The target is dUTP diphosphatase.

Target sequence: MTPTHKTTGSAGADLVCAKTITLQPNETALVSTGAYVPSGLPKGVALLLMARSSIAFKKRLMLSNGVGLIDSDYTDEIKCMYTNLNSEPVTLERGERVAQLMPVQFTYGVFPIEDNERKGGFGSTGN

Starting minibinder sequence: MRYPIAVLAAAEFDEDDNPLTRFLFIIEDKKTGELYSFVETFPHTPDIVDRAQAFIKRIVALGLSFDTIEEFAEEFQREIRDYLNN

Structure prediction before any mutation:
């Protein structure tokens, strides 16, 4: 089987619903995809999780956080947070394509880990 | 020269609802800095992801690179096919 998908800027890899789920009207739920990055990603690489247009158009489900960012150290299952905007229940069947992933490169900003108390909490050094 | 830098595994199913494992490989062209990806799907087994990771770790440890994505794909297919035949 030859590779079917490549290049920067091409459509992302499709993810399928791994376990059938029914969302009630106005319910927000996590939809399993069975997808993960076993060893994590290199620094400066992340994955964008995006809804497929067909999900929004045909099923009126909204990815609740808009675009998901999968950081380099995230190795748990990638799940889609969908909200059902219909007045009726919507079912996503196992095997149904529900999202896309796209790898992206970026430069991390230099932000030290801060404790919960911000000693300079007056915002004296933004940027 | 192209180097595999990461692999993602995902669930997939065939038309008869049999489980498959879908891999997304992320490959870097060190000369241009561009990222490439390709997708390959195999029958699911409990160990297939571990086998794919071992392959990638070996490629990285040996410093191997590939002229084309097709060459990488052929080597990966051979590795997994040998595994599945055992």
């Amino acid at each position: 089987m030859t590779p079917t998908h490549k290049t920067t800027g091409s459509a992302g890899a499709d993810l399928v619903c791994a376990k059938t789920i029914t969302l009630q009207p106005n319910e927000t739920a996590l939809v399993s995809t069975g997808a993960y990055v076993p060893s994590g990603l290199p620094k400066g690489v992340a994955l964008l999780l995006m809804a497929r247009s067909s999900i929004a158009f045909k099923k009126r489900l909204m990815l609740s956080n808009g675009v998901g960012l999968i950081d380099s150290d995230y190795t748990d299952e990638i799940k889609c947070m969908y909200t059902n905007l219909n007045s009726e229940p919507v079912t996503l069947e196992r095997g149904e394509r529900v999202a896309q992933l796209m790898p992206v490169q970026f430069t991390y900003g230099v932000f030290p880990i801060e404790d919960n108390e911000r000693k300079g909490g007056f915002g004296s050094t933004g940027n | 020269m192209r180097y595999p830098i990461a692999v993602l595994a995902a669930a997939e199913f065939d038309e008869d609802d049999n489980p498959l494992t879908r891999f997304l490989f992320i490959i870097e062209d060190k000369k241009t800095g561009e990222l490439y990806s390709f997708v390959e799907t195999f029958p699911h087994t409990p160990d297939i992801v571990d086998r794919a990771q071992a392959f990638i770790k070996r490629i990285v440890a040996l410093g191997l690179s590939f002229d084309t994505i097709e060459e990488f794909a052929e080597e990966f297919q051979r590795e997994i096919r040998d595994y599945l035949n055992n």

All structures and outcomes are computed rather than measured, with changes in binding reflecting how a structure prediction model scores each variant's interface.

## Candidate 1: p.Val39Thr

Binder Val39, in strand 3, only grazes target His5 and Ala13. With threonine there, the modelled interface is essentially unchanged, and the starting design remains the current lead. Thr39 brushes target Thr7 and Ala13. Exchanging a methyl for a hydroxyl probably matters little where contact is so light.

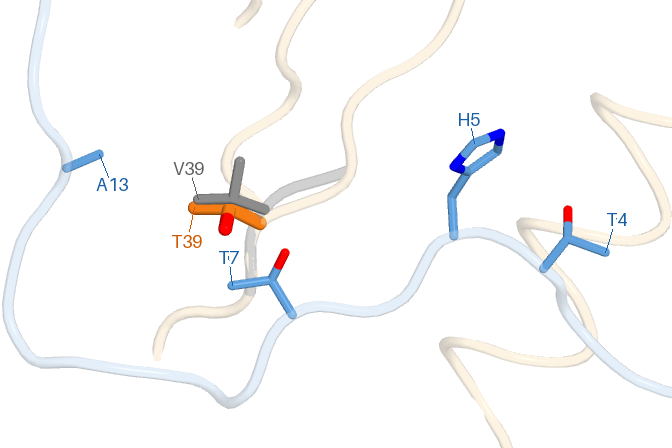
Binder p.Val39Thr near target His5, Thr7 and Ala13, with the old side chain gray, the new one orange and target residues blue. In every panel, a dashed line is a polar contact in that particular model; the discussion ignores those that don't recur across predictions.

## Candidate 2: p.Glu12Phe and p.Phe13Trp

In binder strand 1, Glu12 lightly touches target Val16 and Arg97, while Phe13 nestles against target Val16, Ala18, Arg94 and Gly95. Predicted affinity is far lower with the two substitutions, and both are dropped. The model cannot place this binder reliably. Two bulkier neighbors may crowd the patch, though their effects cannot be separated.

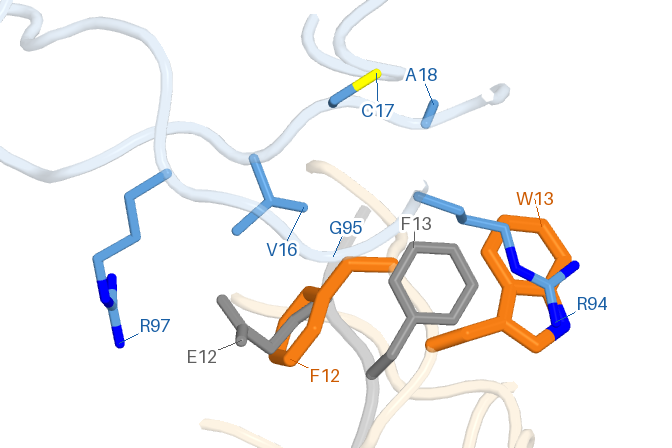
Binder p.Glu12Phe and p.Phe13Trp, laid onto the earlier pose, beside target Val16, Ala18, Arg94, Gly95 and Arg97.

## Candidate 3: p.Arg22Tyr

Binder Arg22, in strand 2, sits close to another positive charge, target Arg97. The tyrosine variant is about level with the current lead by the score and is not kept. Tyr22 rests against target Ala13. Removing the charge brings no clear benefit, suggesting that the repulsion costs little.

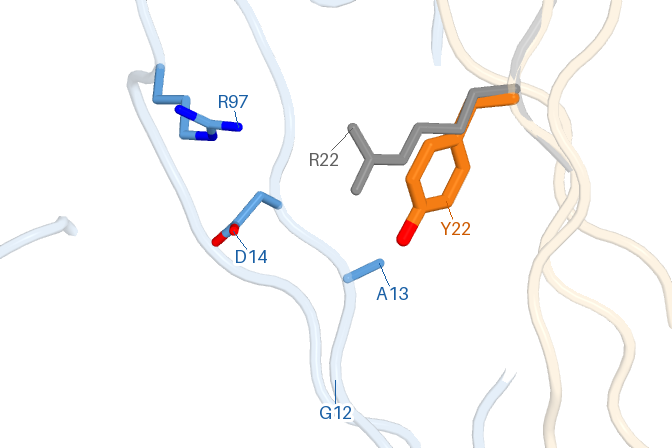
Binder p.Arg22Tyr with target Ala13, Asp14 and Arg97.

## Candidate 4: p.Gln77Ala

Binder Gln77, in helix 2, has no lasting contact with the target. Predicted affinity holds steady with alanine, so the current lead stays. Ala77 has no steady partner either, which likely explains the indifference.

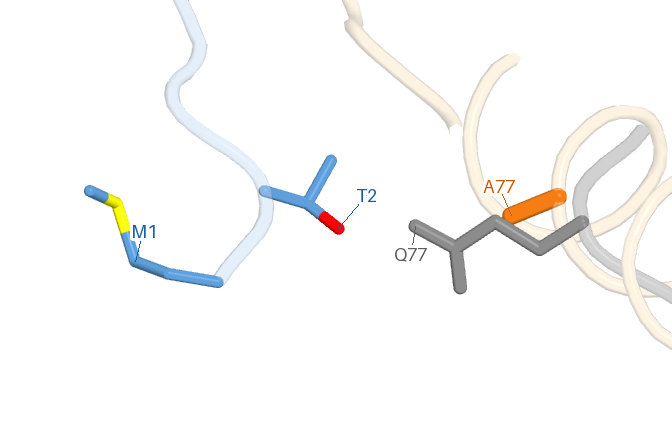
Binder p.Gln77Ala with target Met1 and Thr2.

## Candidate 5: p.Gln53Met

In binder helix 1, Gln53 lies against target Pro38 and hydrogen-bonds to target Ser39. The modelled interface improves with methionine, and this candidate becomes the current lead. Met53 keeps the proline contact and gives up the hydrogen bond, while binder Leu35 gains contact with target Val45. A flexible, nonpolar side chain plausibly suits the proline ring better than an amide does.

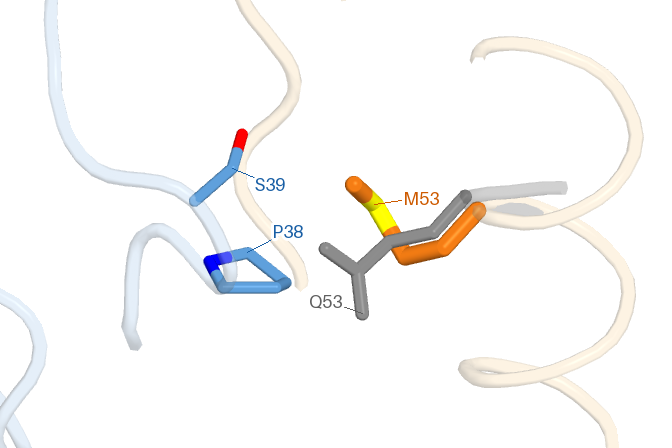
Binder p.Gln53Met beside target Pro38 and Ser39.

## Candidate 6: p.Pro4Glu

Binder Pro4, early in strand 1, makes no consistent target contact. The glutamate variant is expected to be a much stronger binder and takes over as the current lead, carrying Met53 with it.

Glu4 meets target Pro42. Binder Ala6 now reaches target Leu41 and Pro42, and binder Val7 reaches target Pro38, while binder Ile5 and Leu8 lose target Pro42 and Tyr36, respectively. Proline restricts the backbone and lacks an amide hydrogen, so its removal may let the strand settle along this target loop. No salt bridge appears that would point to a role for the charge.

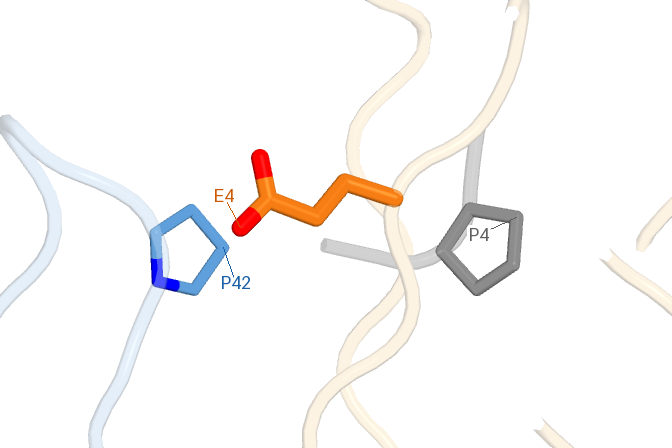
Binder p.Pro4Glu beside target Pro42, with the old binder laid onto the new pose.

## Candidate 7: p.Leu8Gln

Binder Leu8 extends from strand 1 onto target Val37 and Leu101. With glutamine, the design is far less likely to bind, by the model, and leucine stays. No dependable binding arrangement emerges. The likely cost is burying a polar amide against hydrocarbon side chains that cannot hydrogen-bond to it.

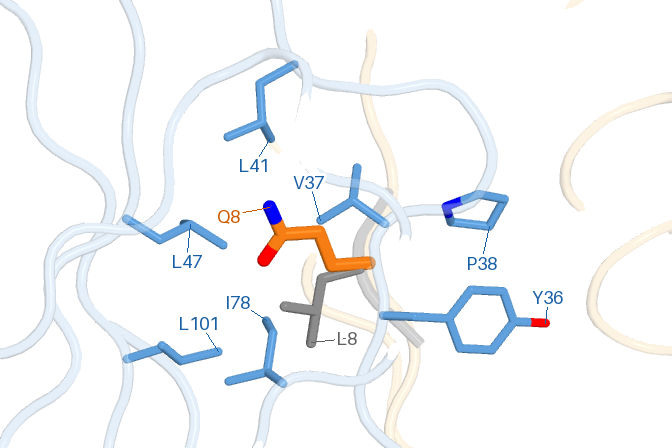
Binder p.Leu8Gln, laid onto the earlier pose, among target Tyr36, Val37, Leu41 and Leu101.

## Candidate 8: p.Leu35Glu

In the current lead, Leu35 of strand 3 contacts target Val45 and Gln105 and shares a backbone hydrogen bond with target Thr8. The modelled interface deteriorates sharply with glutamate, which is discarded. The binder's placement becomes uncertain, perhaps because a carboxylate must shed water to sit beside valine and gets little in return.

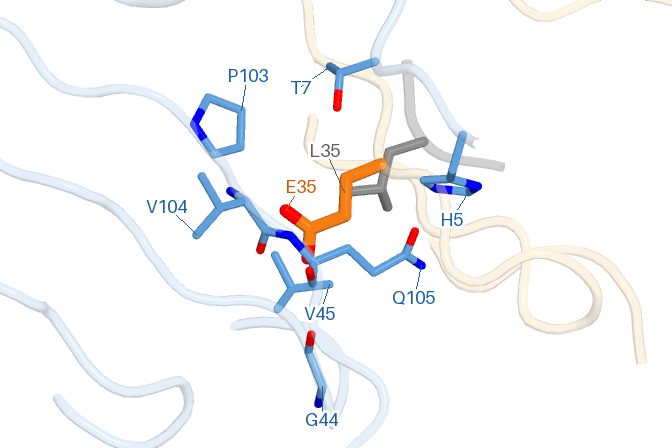
Binder p.Leu35Glu, laid onto the earlier pose, near target Val45, Pro103, Val104 and Gln105.

## Candidate 9: p.Ala10Ser

Binder Ala10, in strand 1, sits against target Ala35. Serine is inferior by the score and is not adopted. Ser10 still touches that alanine, but binder Ala11 loses its backbone hydrogen bond to target Thr33, and binder Glu12 loses a salt bridge to target Arg97. The added hydroxyl may disturb the close fit of the two backbones.

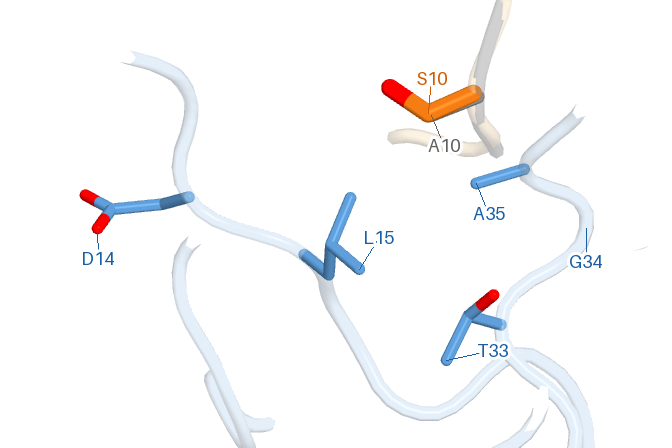
Binder p.Ala10Ser near target Leu15, Thr33 and Ala35.

## Candidate 10: p.Ala10Lys

The same binder alanine, facing target Ala35, now becomes a long, positively charged lysine. Predicted affinity is much lower, and Ala10 is retained. The model settles on no reliable complex. Together with the serine result, this suggests a tight space suited to a small, nonpolar group.

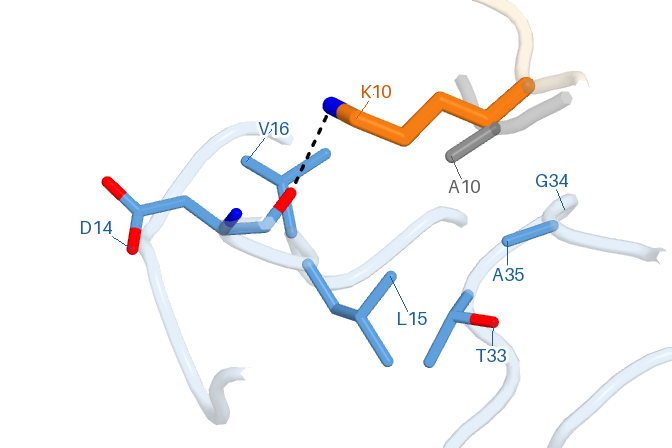
Binder p.Ala10Lys near target Asp14, Leu15, Val16 and Ala35.

## Candidate 11: p.Leu35Met and p.Val49Ile

Binder Leu35 touches target Val45 and Gln105 and bonds to the backbone of target Thr8; binder Val49, in helix 1, touches target Pro38. This candidate is expected to be a far weaker binder, and neither substitution is kept.

Met35 contacts target Val45, Pro103, Val104 and Gln105, and Ile49 contacts target Tyr36 and Pro38. However, the backbone bonds to target Thr8 and Thr33 disappear, and binder Val7 and Leu24 lose target Pro38 and Ala13, respectively. The reshaped side chains may gain local contact by shifting the whole binder, but neither can be singled out.

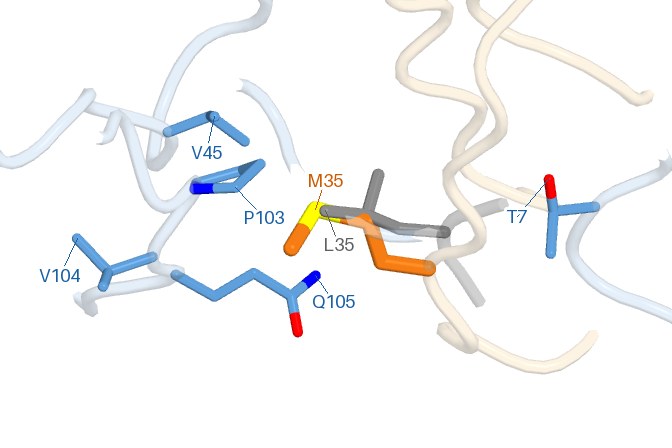
Binder p.Leu35Met with target Val45, Pro103, Val104 and Gln105.

## Candidate 12: p.Leu8Arg and p.Val49Phe

Binder Leu8 rests on target Val37 and Leu101, and binder Val49 on target Pro38. By the score, the double variant is far inferior, leaving the current lead in place. Its position on the target is unresolved. Arginine plausibly suits the hydrophobic patch as poorly as glutamine does, although the bulky phenylalanine may contribute.

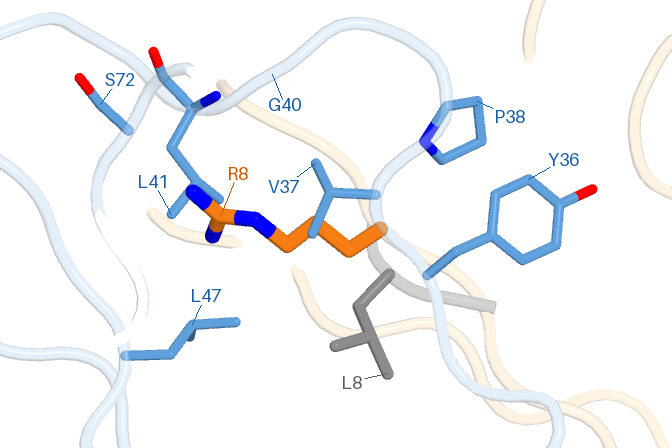
Binder p.Leu8Arg, laid onto the earlier pose, near target Tyr36, Val37, Pro38 and Leu41.

## Candidate 13: p.Phe13Met and p.Gly33Ser

Binder Phe13 covers target Val16, Arg94 and Gly95, while binder Gly33, in strand 3, hydrogen-bonds through its backbone to target Gln105. The modelled interface deteriorates greatly, and the pair is set aside.

Met13 retains only target Arg94, Ser33 preserves its hydrogen bond, and binder Ala11 loses its backbone bond to target Thr33. Losing the broad aromatic ring is a plausible cause, but serine could also strain a backbone shape that glycine permits.

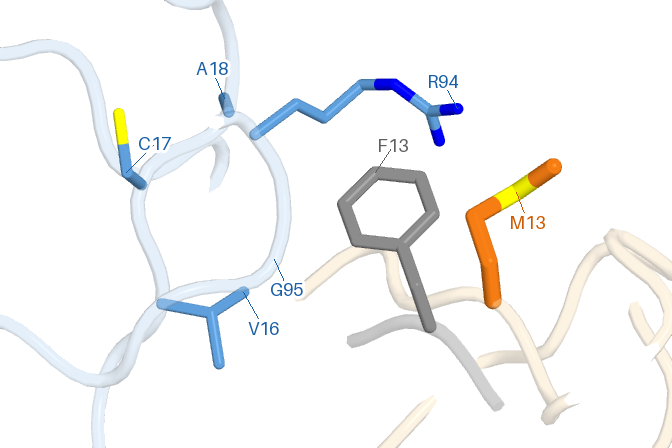
Binder p.Phe13Met beside target Val16, Ala18, Arg94 and Gly95.

## Candidate 14: p.Leu8Ser and p.Ala10Gln

Both substitutions fall in binder strand 1, where Leu8 meets target Val37 and Leu101, and Ala10 meets target Ala35. Binding is much less likely, by the model, so the current lead stands. No trustworthy docking results. Serine probably leaves a hydrophobic space unfilled while glutamine overfills a small one; either might be enough.

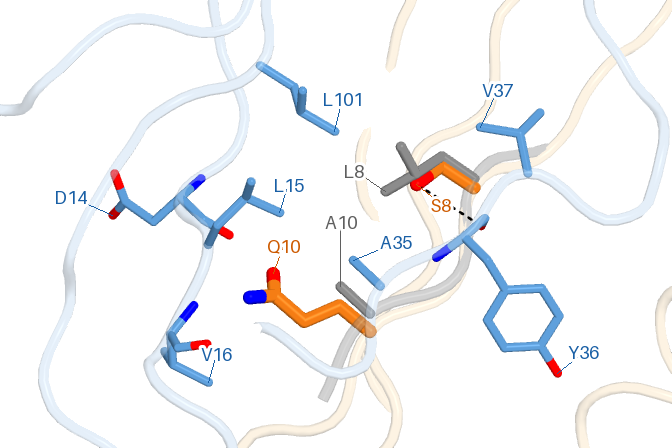
Binder p.Leu8Ser and p.Ala10Gln with target Ala35, Val37 and Leu101.

## Candidate 15: p.Glu12Gln

In the current lead, Glu12 forms a salt bridge with target Arg97. Predicted affinity is about the same with neutral glutamine, which is not carried forward. Gln12 only skims target Val16, and binder Arg22 is no longer close to target Arg97. The bridge may be worth little, or its loss may be offset by reduced repulsion.

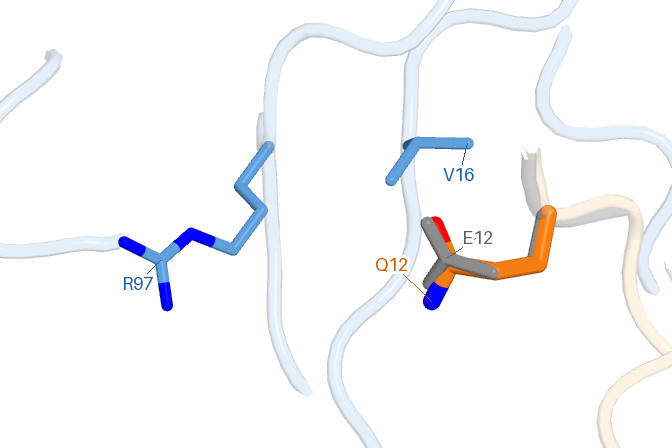
Binder p.Glu12Gln near target Val16 and Arg97.

## Candidate 16: p.Arg22Lys and p.Glu28Leu

In binder strand 2, Arg22 lies near the like-charged target Arg97, and Glu28 leans on target Pro42. Predicted affinity is higher with both substitutions, making this the current lead.

Lys22 hydrogen-bonds to the backbone of target Asp14, Leu28 keeps the proline contact, and binder Glu12 loses its salt bridge. Lysine may position its charge more favorably, and leucine may better match the nonpolar ring, but neither is tested alone.

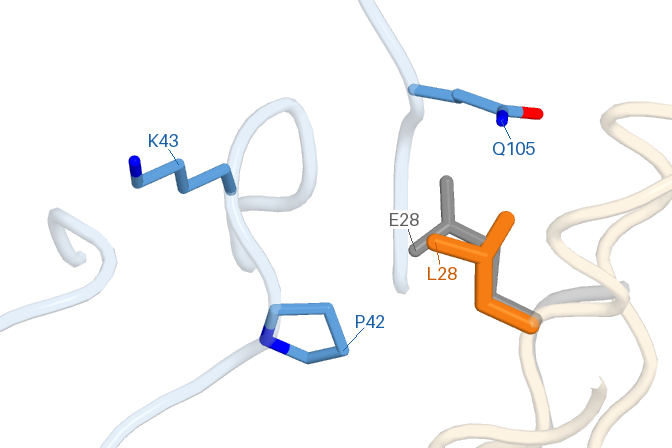
Binder p.Glu28Leu near target Pro42, Lys43 and Gln105.

## What the target asks of a binder

Candidate 16 is the best design overall, far superior to the start by the score, with a confidently predicted interface. It carries p.Pro4Glu, p.Arg22Lys, p.Glu28Leu and p.Gln53Met.

Final sequence: MRYEIAVLAAAEFDEDDNPLTKFLFIILDKKTGELYSFVETFPHTPDIVDRAMAFIKRIVALGLSFDTIEEFAEEFQREIRDYLNN

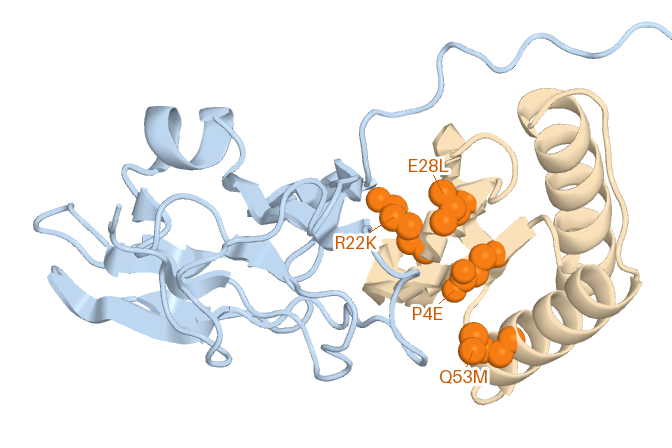
The whole final complex, with the target pale blue, the binder pale orange and side chains that differ from the start as orange spheres.

The predictions favor a binder whose first strand pairs closely with the target, through backbone hydrogen bonds from binder Ala9 and Ala11 to target Tyr36 and Thr33. Along that strand, they prefer hydrophobic Leu8 against target Val37 and Leu101, small Ala10 against target Ala35, and glutamate over proline at position 4. An aromatic Phe13 over target Val16, Ala18, Arg94 and Gly95 also appears valuable, though that evidence comes from paired substitutions.

Around this strand, the favored surface is largely nonpolar: binder Val49 and Met53 on target Pro38, binder Leu28 on target Pro42, and binder Leu35 against target Val45 and Pro103 through Gln105. Polar contacts link binder Lys22 to the target Asp14 backbone and binder Asp17, never varied, to target Arg94. The binder's Glu12 salt bridge seems dispensable.

The predictions argue against polar or charged residues at binder positions 8 and 35, added bulk or polarity at position 10, and extra side-chain contact gained at the expense of backbone pairing.